Shaping a nanobody against a bacterial DUF4760 protein

A loop tryptophan, offering a broad aromatic face, is the most distinctive residue of this site on a bacterial DUF4760 domain-containing protein.

Target sequence: MQCIELIQQISALIGIWLAIYGINSWRREHVGKRQLELAEDTLAQFYEAADAIKHIRHPASTSEETDTVKRGEGESNTQFQARKNASVVFYRYNQYQELFNKIHASRYRFMAQIGKAKSKPFDDLREIVNEIEVAARTLARLWARDHFRTDEQWEKHRAQVEKYEAVFWEGIAGDDTINPQMKRVIEEIEATCSEIIAGRAKPHGFLNLKLGGRN

Starting nanobody: QVQLVETGGGLVQTGGSLRLSCKASGRTFSIYIMGWFRQAPGKERDFVAKIRWPGGYTTYADSVKGRFTISRDNASNMVYLLMNNLKPEDTAVYYCAASTYFGKSGVPTEDYDYWGQGTQVTVSS

This is the structural model for those sequences.
């Protein structure tokens, strides 16, 4: 019967279209949940990183924070004290190594799921950490008076020491460039993550197919 | 907490020398700046000298430059003020001060978190 065969063919096409829509809805919801999770986790990690950097740069320290350094063979007292004082940054950073490793891993997931253009805050954060590390390694040498052969060499580098000290310690000096950089990083990642979070907060249909679930 | 105890004050004749000592006690916080101030009767507390750590950089008030020397013994947490060629105008109560924060200039009194009780230095004619 030509009518019955036509109805059967139309029903099969409708069934295929419903299956396609169900699969597409399920894929959109699954991807959306992963993106939302990534955005929330990333934003939390960046807030933790901001607090970690404040701690790392905190201008007051304890003797426990410097106890991890032993005087080397042939190392003068001034060289030892320079390394000891600089080691505070490395001691504190080491407490957050797992956090910064997670942020580094999240960068690649962010590039893949959100977009490469949105990953700039990760690069800027890494540069902030690099600046602090460079300052600490440099001050480990430059704080030692006997690293220099003459009084002229010692006095000549004083401005350089002060420049690195402004990076090493949080903003009691007027020249702190780290806190403004960190503020910009947070604002940028907030803007990106808030867009993703707000987009996933929109109302969803109350009925979803089992395969697709929802859009 | 940091506690500061000054010693070495006393009476000395014009042209004489005196060495003040300040012992910092308290193991919890690093001390980044130690300074000496003095207060003559009826005057404000004036900056004399500071030494900062790390680096060992020193700064002196113009009135004492060349006559006074500040030094620090890292092993004992002691700071010293060697005062040579003393004059009657150096007569004052001398205070030891410490900052546990880096990045302060160490010249104004508000940069210091901890203060000693003071020791009297009297320079006679």

All structures and changes in binding here are predictions, not measurements. Each round mutates the current lead, the best design so far. Mutated residues are the binder's and their contacts are the target's. Numbering runs sequentially along each chain rather than by an antibody scheme.

Round 1. Problem: Tyr32 in CDR1 hydrogen-bonds to target Ser61 and rests on Trp169, while Tyr57 in CDR2 lies against Trp154 and Arg158. Would ordering Tyr32Asp with Tyr57His give me a better binder? Solution: No, a worse one is predicted, with no reliable pose. Both replacements offer less surface, which may suit the tryptophans poorly.

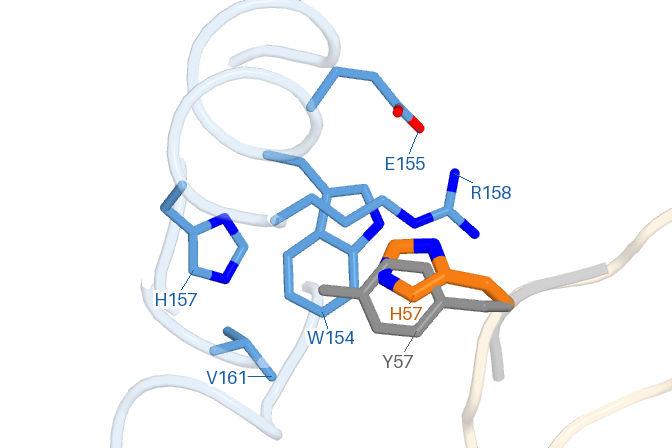
Tyr57His overlaid on the earlier pose, with the old side chain gray, the new one orange and target Trp154, Arg158 and Val161 blue. Here and below, any dashes link polar atoms that lie close in one sampled model; a bond that most other predictions lack is treated as absent in the text.

Round 2. Problem: In CDR3, Tyr101 covers target Pro59 and Ala60, while Phe102 makes a backbone hydrogen bond with Pro59 and touches Glu165 and Trp169. Is my colleague right that Tyr101Met with Phe102Thr binds more poorly? Solution: Yes, according to the prediction. The variant cannot be placed confidently, perhaps because two neighbouring rings are gone.

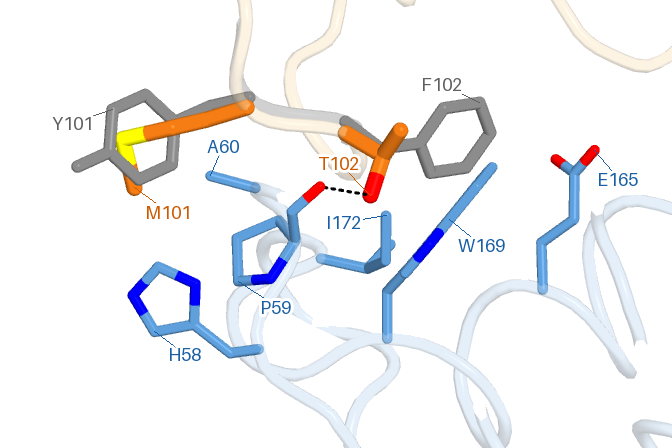
Tyr101Met and Phe102Thr with target Pro59, Ala60, Glu165 and Trp169.

Round 3. Problem: Ser30 in CDR1 hydrogen-bonds to target Ser61 through both backbone and side chain, and Tyr57 meets Trp154 and Arg158. How does Ser30Asp with Tyr57Thr affect recognition? Solution: Predicted recognition suffers, and the pose is uncertain. Threonine may be too short to replace the ring, or the new charge may be unwelcome.

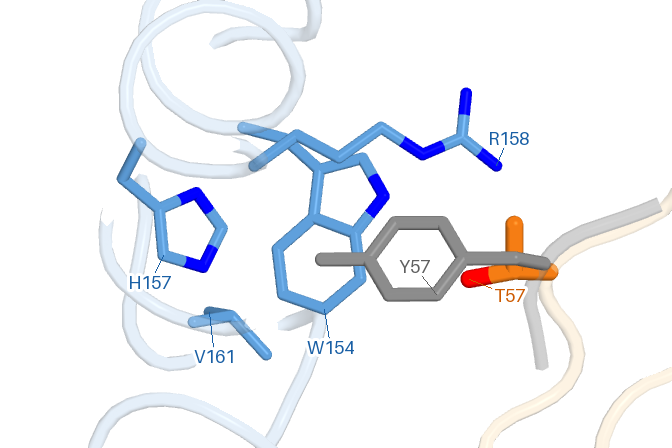
Tyr57Thr overlaid on the earlier pose, with target Trp154 and Arg158.

Round 4. Problem: Thr28 in CDR1 grazes target Ser61, Thr62 and Ser63, while Pro54 in CDR2 nestles against Asn85, Trp143 and Trp169. If built, would Thr28Leu with Pro54Met beat the current lead? Solution: Probably not; it is predicted to fall short. No dependable pose emerges, but flexible methionine may fit poorly where compact proline sits.

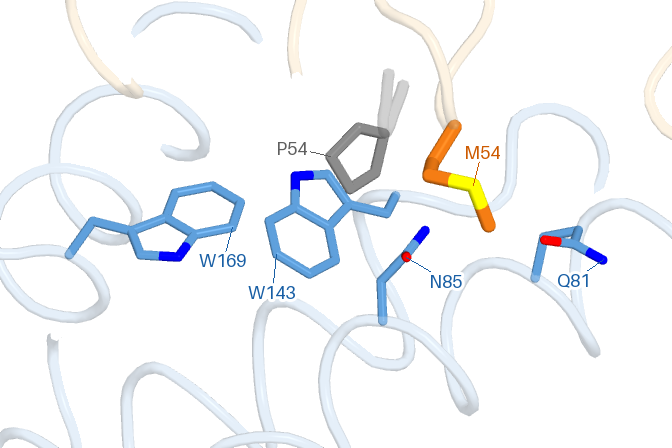
Pro54Met overlaid on the earlier pose, with target Asn85, Trp143 and Trp169.

Round 5. Problem: Arg52 in CDR2 forms a salt bridge with target Glu165, and Gly103 in CDR3 brushes Ile172 and Ala173. Does Arg52Asn with Gly103Phe lose or gain affinity? Solution: It loses predicted affinity, and its contacts are unresolved. Neutral asparagine cannot keep the salt bridge, and phenylalanine may crowd the loop.

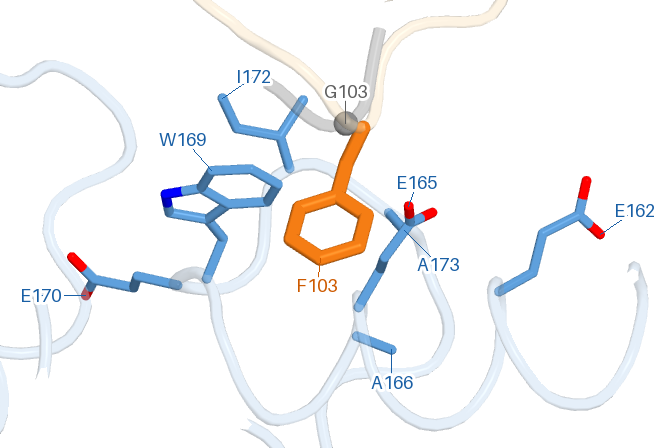
Gly103Phe overlaid on the earlier pose, with target Trp169, Ile172 and Ala173.

Round 6. Problem: Tyr101 rests on target Pro59 and Ala60, and Gly103 skims Ile172 and Ala173. Should I worry about Tyr101Thr with Gly103Pro? Solution: Yes, binding is predicted to worsen, with no trustworthy pose. Threonine gives up aromatic surface, while proline may forbid a backbone shape that glycine allows.

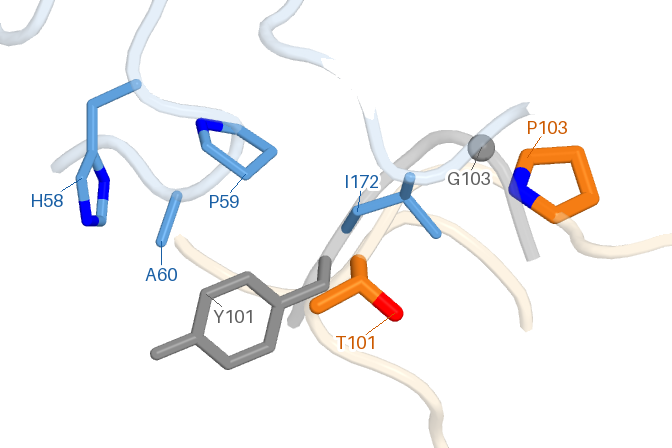
Tyr101Thr and Gly103Pro overlaid on the earlier pose, with target Pro59, Ala60 and Ile172.

Round 7. Problem: Gly55 in CDR2 just reaches target Trp143 and Trp154, while Phe102 engages Pro59, Glu165 and Trp169. Would Gly55Gln with Phe102Arg give me a better binder? Solution: No, a worse one is expected, and its placement is unclear. Although Glu165 is nearby, a positive charge may be a poor trade for a ring against Trp169. Glutamine could also contribute.

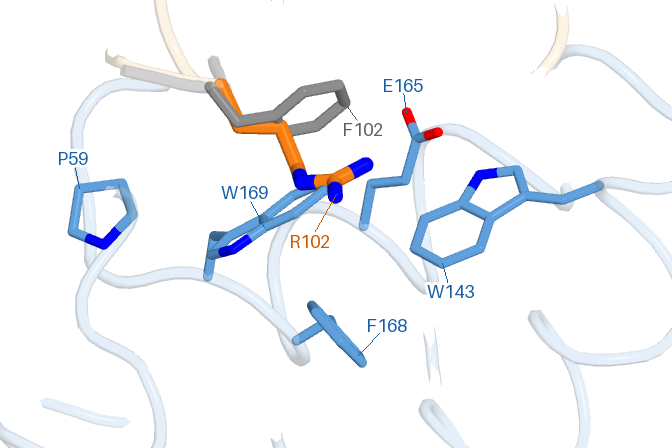
Phe102Arg overlaid on the earlier pose, with target Pro59, Glu165 and Trp169.

Round 8. Problem: Arg52 pairs with target Glu165, and Tyr101 covers Pro59 and Ala60. Does Arg52His with Tyr101Phe bind more poorly, as my colleague thinks? Solution: Yes, the prediction sides with your colleague, though it yields no firm pose. Since phenylalanine keeps the ring, the likelier cause is short, mostly neutral histidine losing the salt bridge.

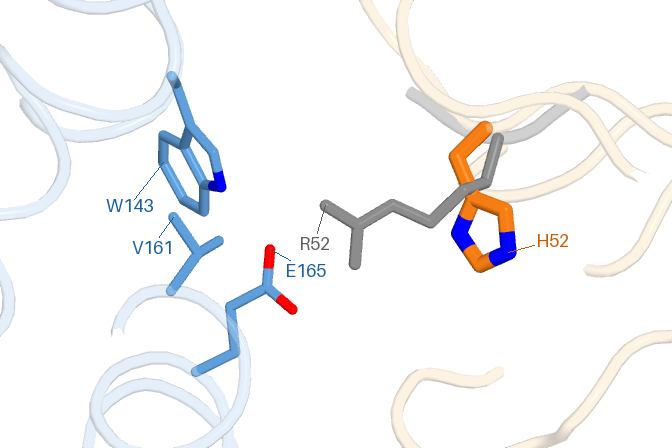
Arg52His overlaid on the earlier pose, with target Trp143, Val161 and Glu165.

Round 9. Problem: Pro54 sits against target Asn85, Trp143 and Trp169, and Gly103 lightly meets Ile172 and Ala173. Could you explain what Pro54Ser with Gly103Thr does to recognition? Solution: Modelled recognition suffers, so the starting design remains the current lead. The pose is unsettled, but serine plausibly sacrifices proline's rigidity and nonpolar contact.

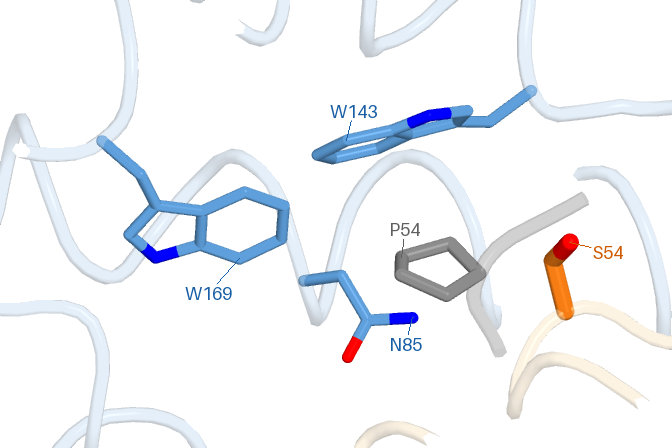
Pro54Ser overlaid on the earlier pose, with target Asn85, Trp143 and Trp169.

Round 10. Problem: Ser30 hydrogen-bonds to target Ser61, and Gly55 hardly contacts Trp143 and Trp154. Would Ser30Arg with Gly55Pro beat the current lead? Solution: Most likely, yes; the predicted gain is large, and both mutations carry forward. Pro55 presses against both tryptophans. Arg30 keeps the backbone bond to Ser61, lies along Ser61 and Thr62, and hydrogen-bonds to Thr66 and Asn85, though it nears the like-charged Lys84. Binder Thr28 gains a backbone bond with Ser63, and binder Tyr57 reaches Val161. Fuller packing and added hydrogen bonds may both help.

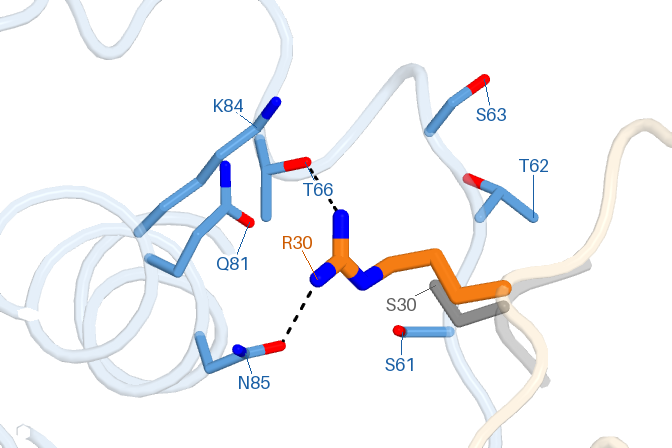
Ser30Arg with target Ser61, Thr62, Thr66, Lys84 and Asn85.

Round 11. Problem: Tyr101 lies on target Pro59 and Ala60, while Lys104 in CDR3 has no lasting contact. Could you tell me whether Tyr101Val with Lys104Ile loses or gains affinity? Solution: It loses a great deal of predicted affinity and is dropped. Val101 touches Pro59 but not Ala60, and Ile104 meets Ile172. That new hydrophobic contact apparently cannot repay the loss of the ring or of lysine's charge.

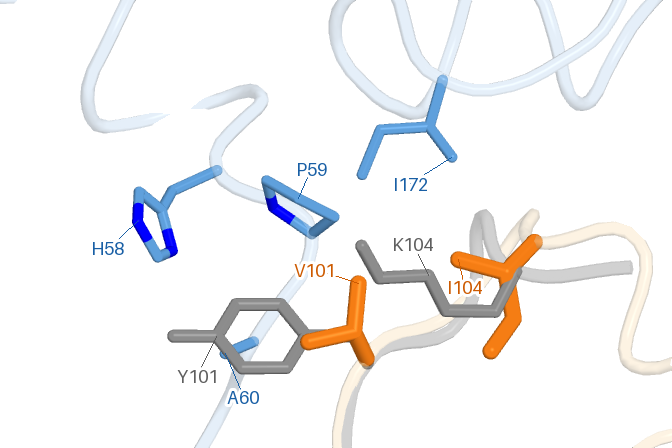
Tyr101Val and Lys104Ile with target Pro59, Ala60 and Ile172.

Round 12. Problem: Thr28 bonds to the backbone of target Ser63, and Arg30 engages Ser61, Thr62, Thr66 and Asn85 near Lys84. Should I fear that Thr28Val with Arg30Lys wrecks binding? Solution: No, binding is predicted to improve, and this becomes the current lead. Both backbone bonds survive. Lys30 lies against Thr62 and Ser63 and still bonds to Asn85, but not Thr66, while binder Tyr101 loses Pro59. The close approach to Lys84 disappears, so reduced repulsion may explain the gain.

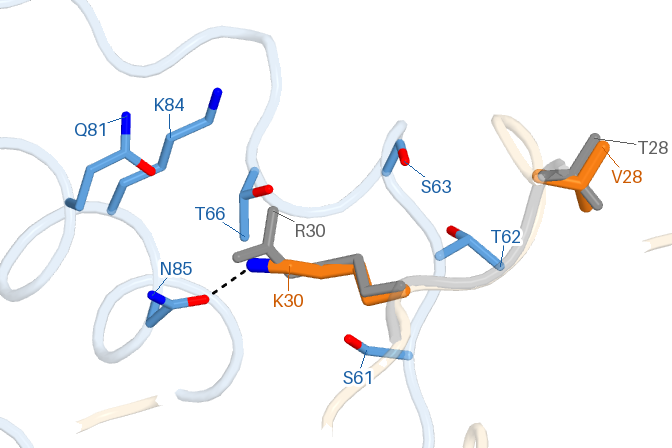
Thr28Val and Arg30Lys with target Ser61, Ser63, Lys84 and Asn85.

Round 13. Problem: Val28 holds the backbone of target Ser63, and Lys30 contacts Ser61, Thr62, Ser63 and Asn85. Would ordering Val28Thr with Lys30Asn give me a better binder? Solution: Yes, a better one is predicted, and it takes the lead. Thr28 keeps its backbone bond. Asn30 tucks against Ser61, retains the backbone pairing, and adds hydrogen bonds to Ser61, Thr66 and the Thr62 backbone. Binder Tyr101 regains Pro59. Only position 30 differs from the round 10 design, so neutral asparagine appears to suit this polar patch better than arginine.

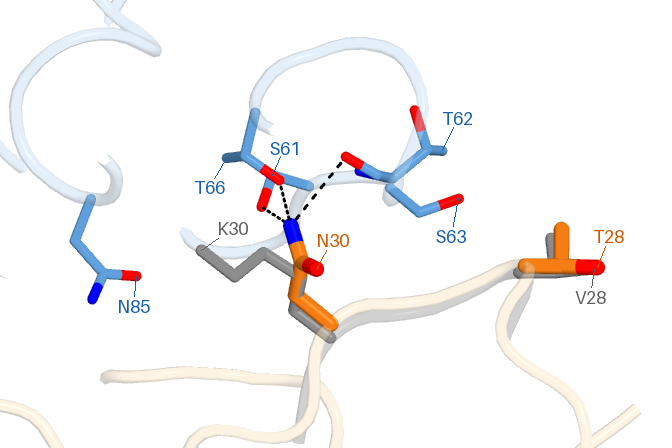
Val28Thr and Lys30Asn with target Ser61, Thr62, Ser63 and Thr66.

Round 14. Problem: Pro54 now touches target Asn85 and Trp143, and Tyr101 spans His58, Pro59 and Ala60. Is my colleague right that Pro54Arg with Tyr101Ile binds more poorly? Solution: Yes, computed binding is far worse, with no credible pose, and the current lead stays. Arginine may be too bulky for proline's niche, and isoleucine lacks tyrosine's flat face.

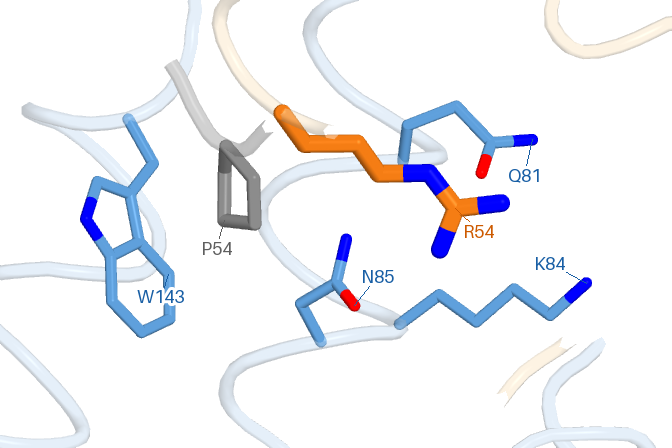
Pro54Arg overlaid on the earlier pose, with target Lys84, Asn85 and Trp143.

Round 15. Problem: Phe29 in CDR1 leans on target Thr62, while Phe102 sits among Pro59, Trp143, Glu165, Trp169 and Ile172. What does Phe29Asn with Phe102Arg do to recognition? Solution: Predicted recognition suffers badly, and neither mutation is kept. The new contacts are uncertain, but as in round 7, a charge probably sits poorly in this largely hydrophobic pocket.

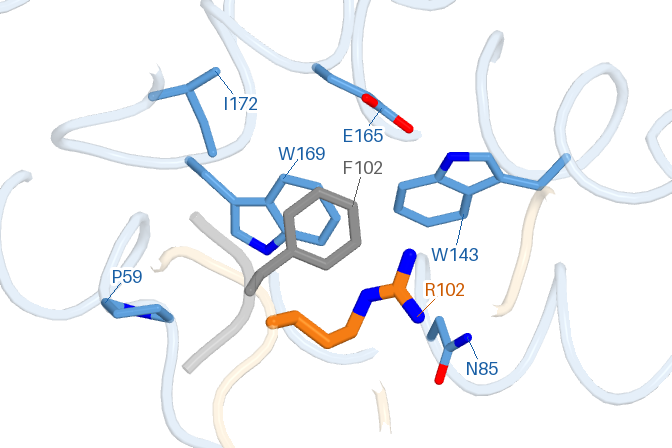
Phe102Arg with target Pro59, Trp143, Glu165, Trp169 and Ile172.

Round 16. Problem: Tyr32 bonds to target Ser61 and rests on Trp169, and Pro55 meets Trp143 and Trp154. If built, would Tyr32Asp with Pro55Ser beat the current lead? Solution: Probably not; it is predicted to fall far short and is discarded. No convincing pose results, possibly because both mutations put small polar groups where rings meet tryptophans.

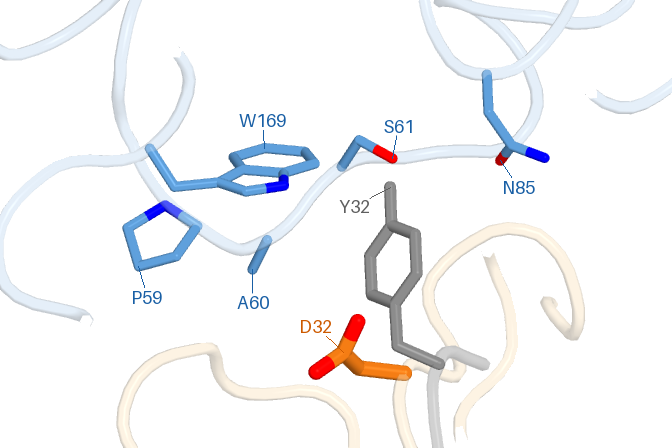
Tyr32Asp overlaid on the earlier pose, with target Ser61 and Trp169.

The best design overall comes from round 13. It differs from the start by Ser30Asn and Gly55Pro and is predicted to bind far better, with a confidently modelled interface.

Final sequence: QVQLVETGGGLVQTGGSLRLSCKASGRTFNIYIMGWFRQAPGKERDFVAKIRWPPGYTTYADSVKGRFTISRDNASNMVYLLMNNLKPEDTAVYYCAASTYFGKSGVPTEDYDYWGQGTQVTVSS

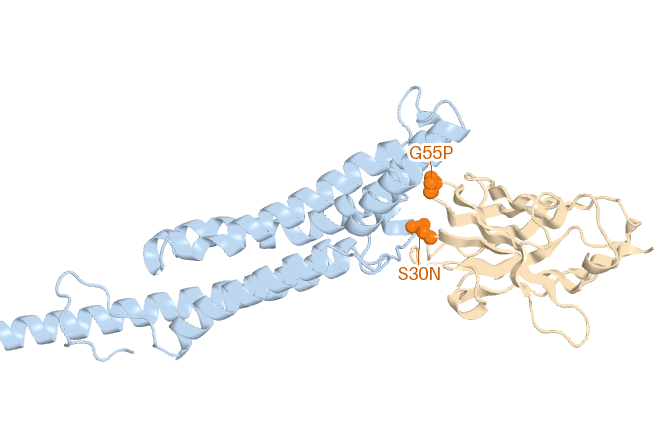
The final complex, with the target pale blue, the binder pale orange and the side chains changed by Ser30Asn and Gly55Pro as orange spheres.

What does this target want? Along its polar stretch from Ser61 to Thr66, the predictions favor hydrogen bonds: from the backbones of binder positions 27, 28 and 30, from Tyr32, and from a compact, neutral asparagine at 30. Against its tryptophans they favor rings, namely binder Tyr32, Pro54, Pro55, Tyr57 and Phe102. Binder Tyr101 covers the target loop around Pro59, binder Phe29 and Trp53 rest on target Thr62 and Gln81 respectively, and binder Arg52 supplies a long, positive partner for target Glu165.

The predictions argue against replacing these rings with smaller or charged side chains where that is tried, and against giving up Arg52. No variant that replaces binder Gly103 improves either. Because the mutations come in pairs, these warnings about individual positions remain inferences.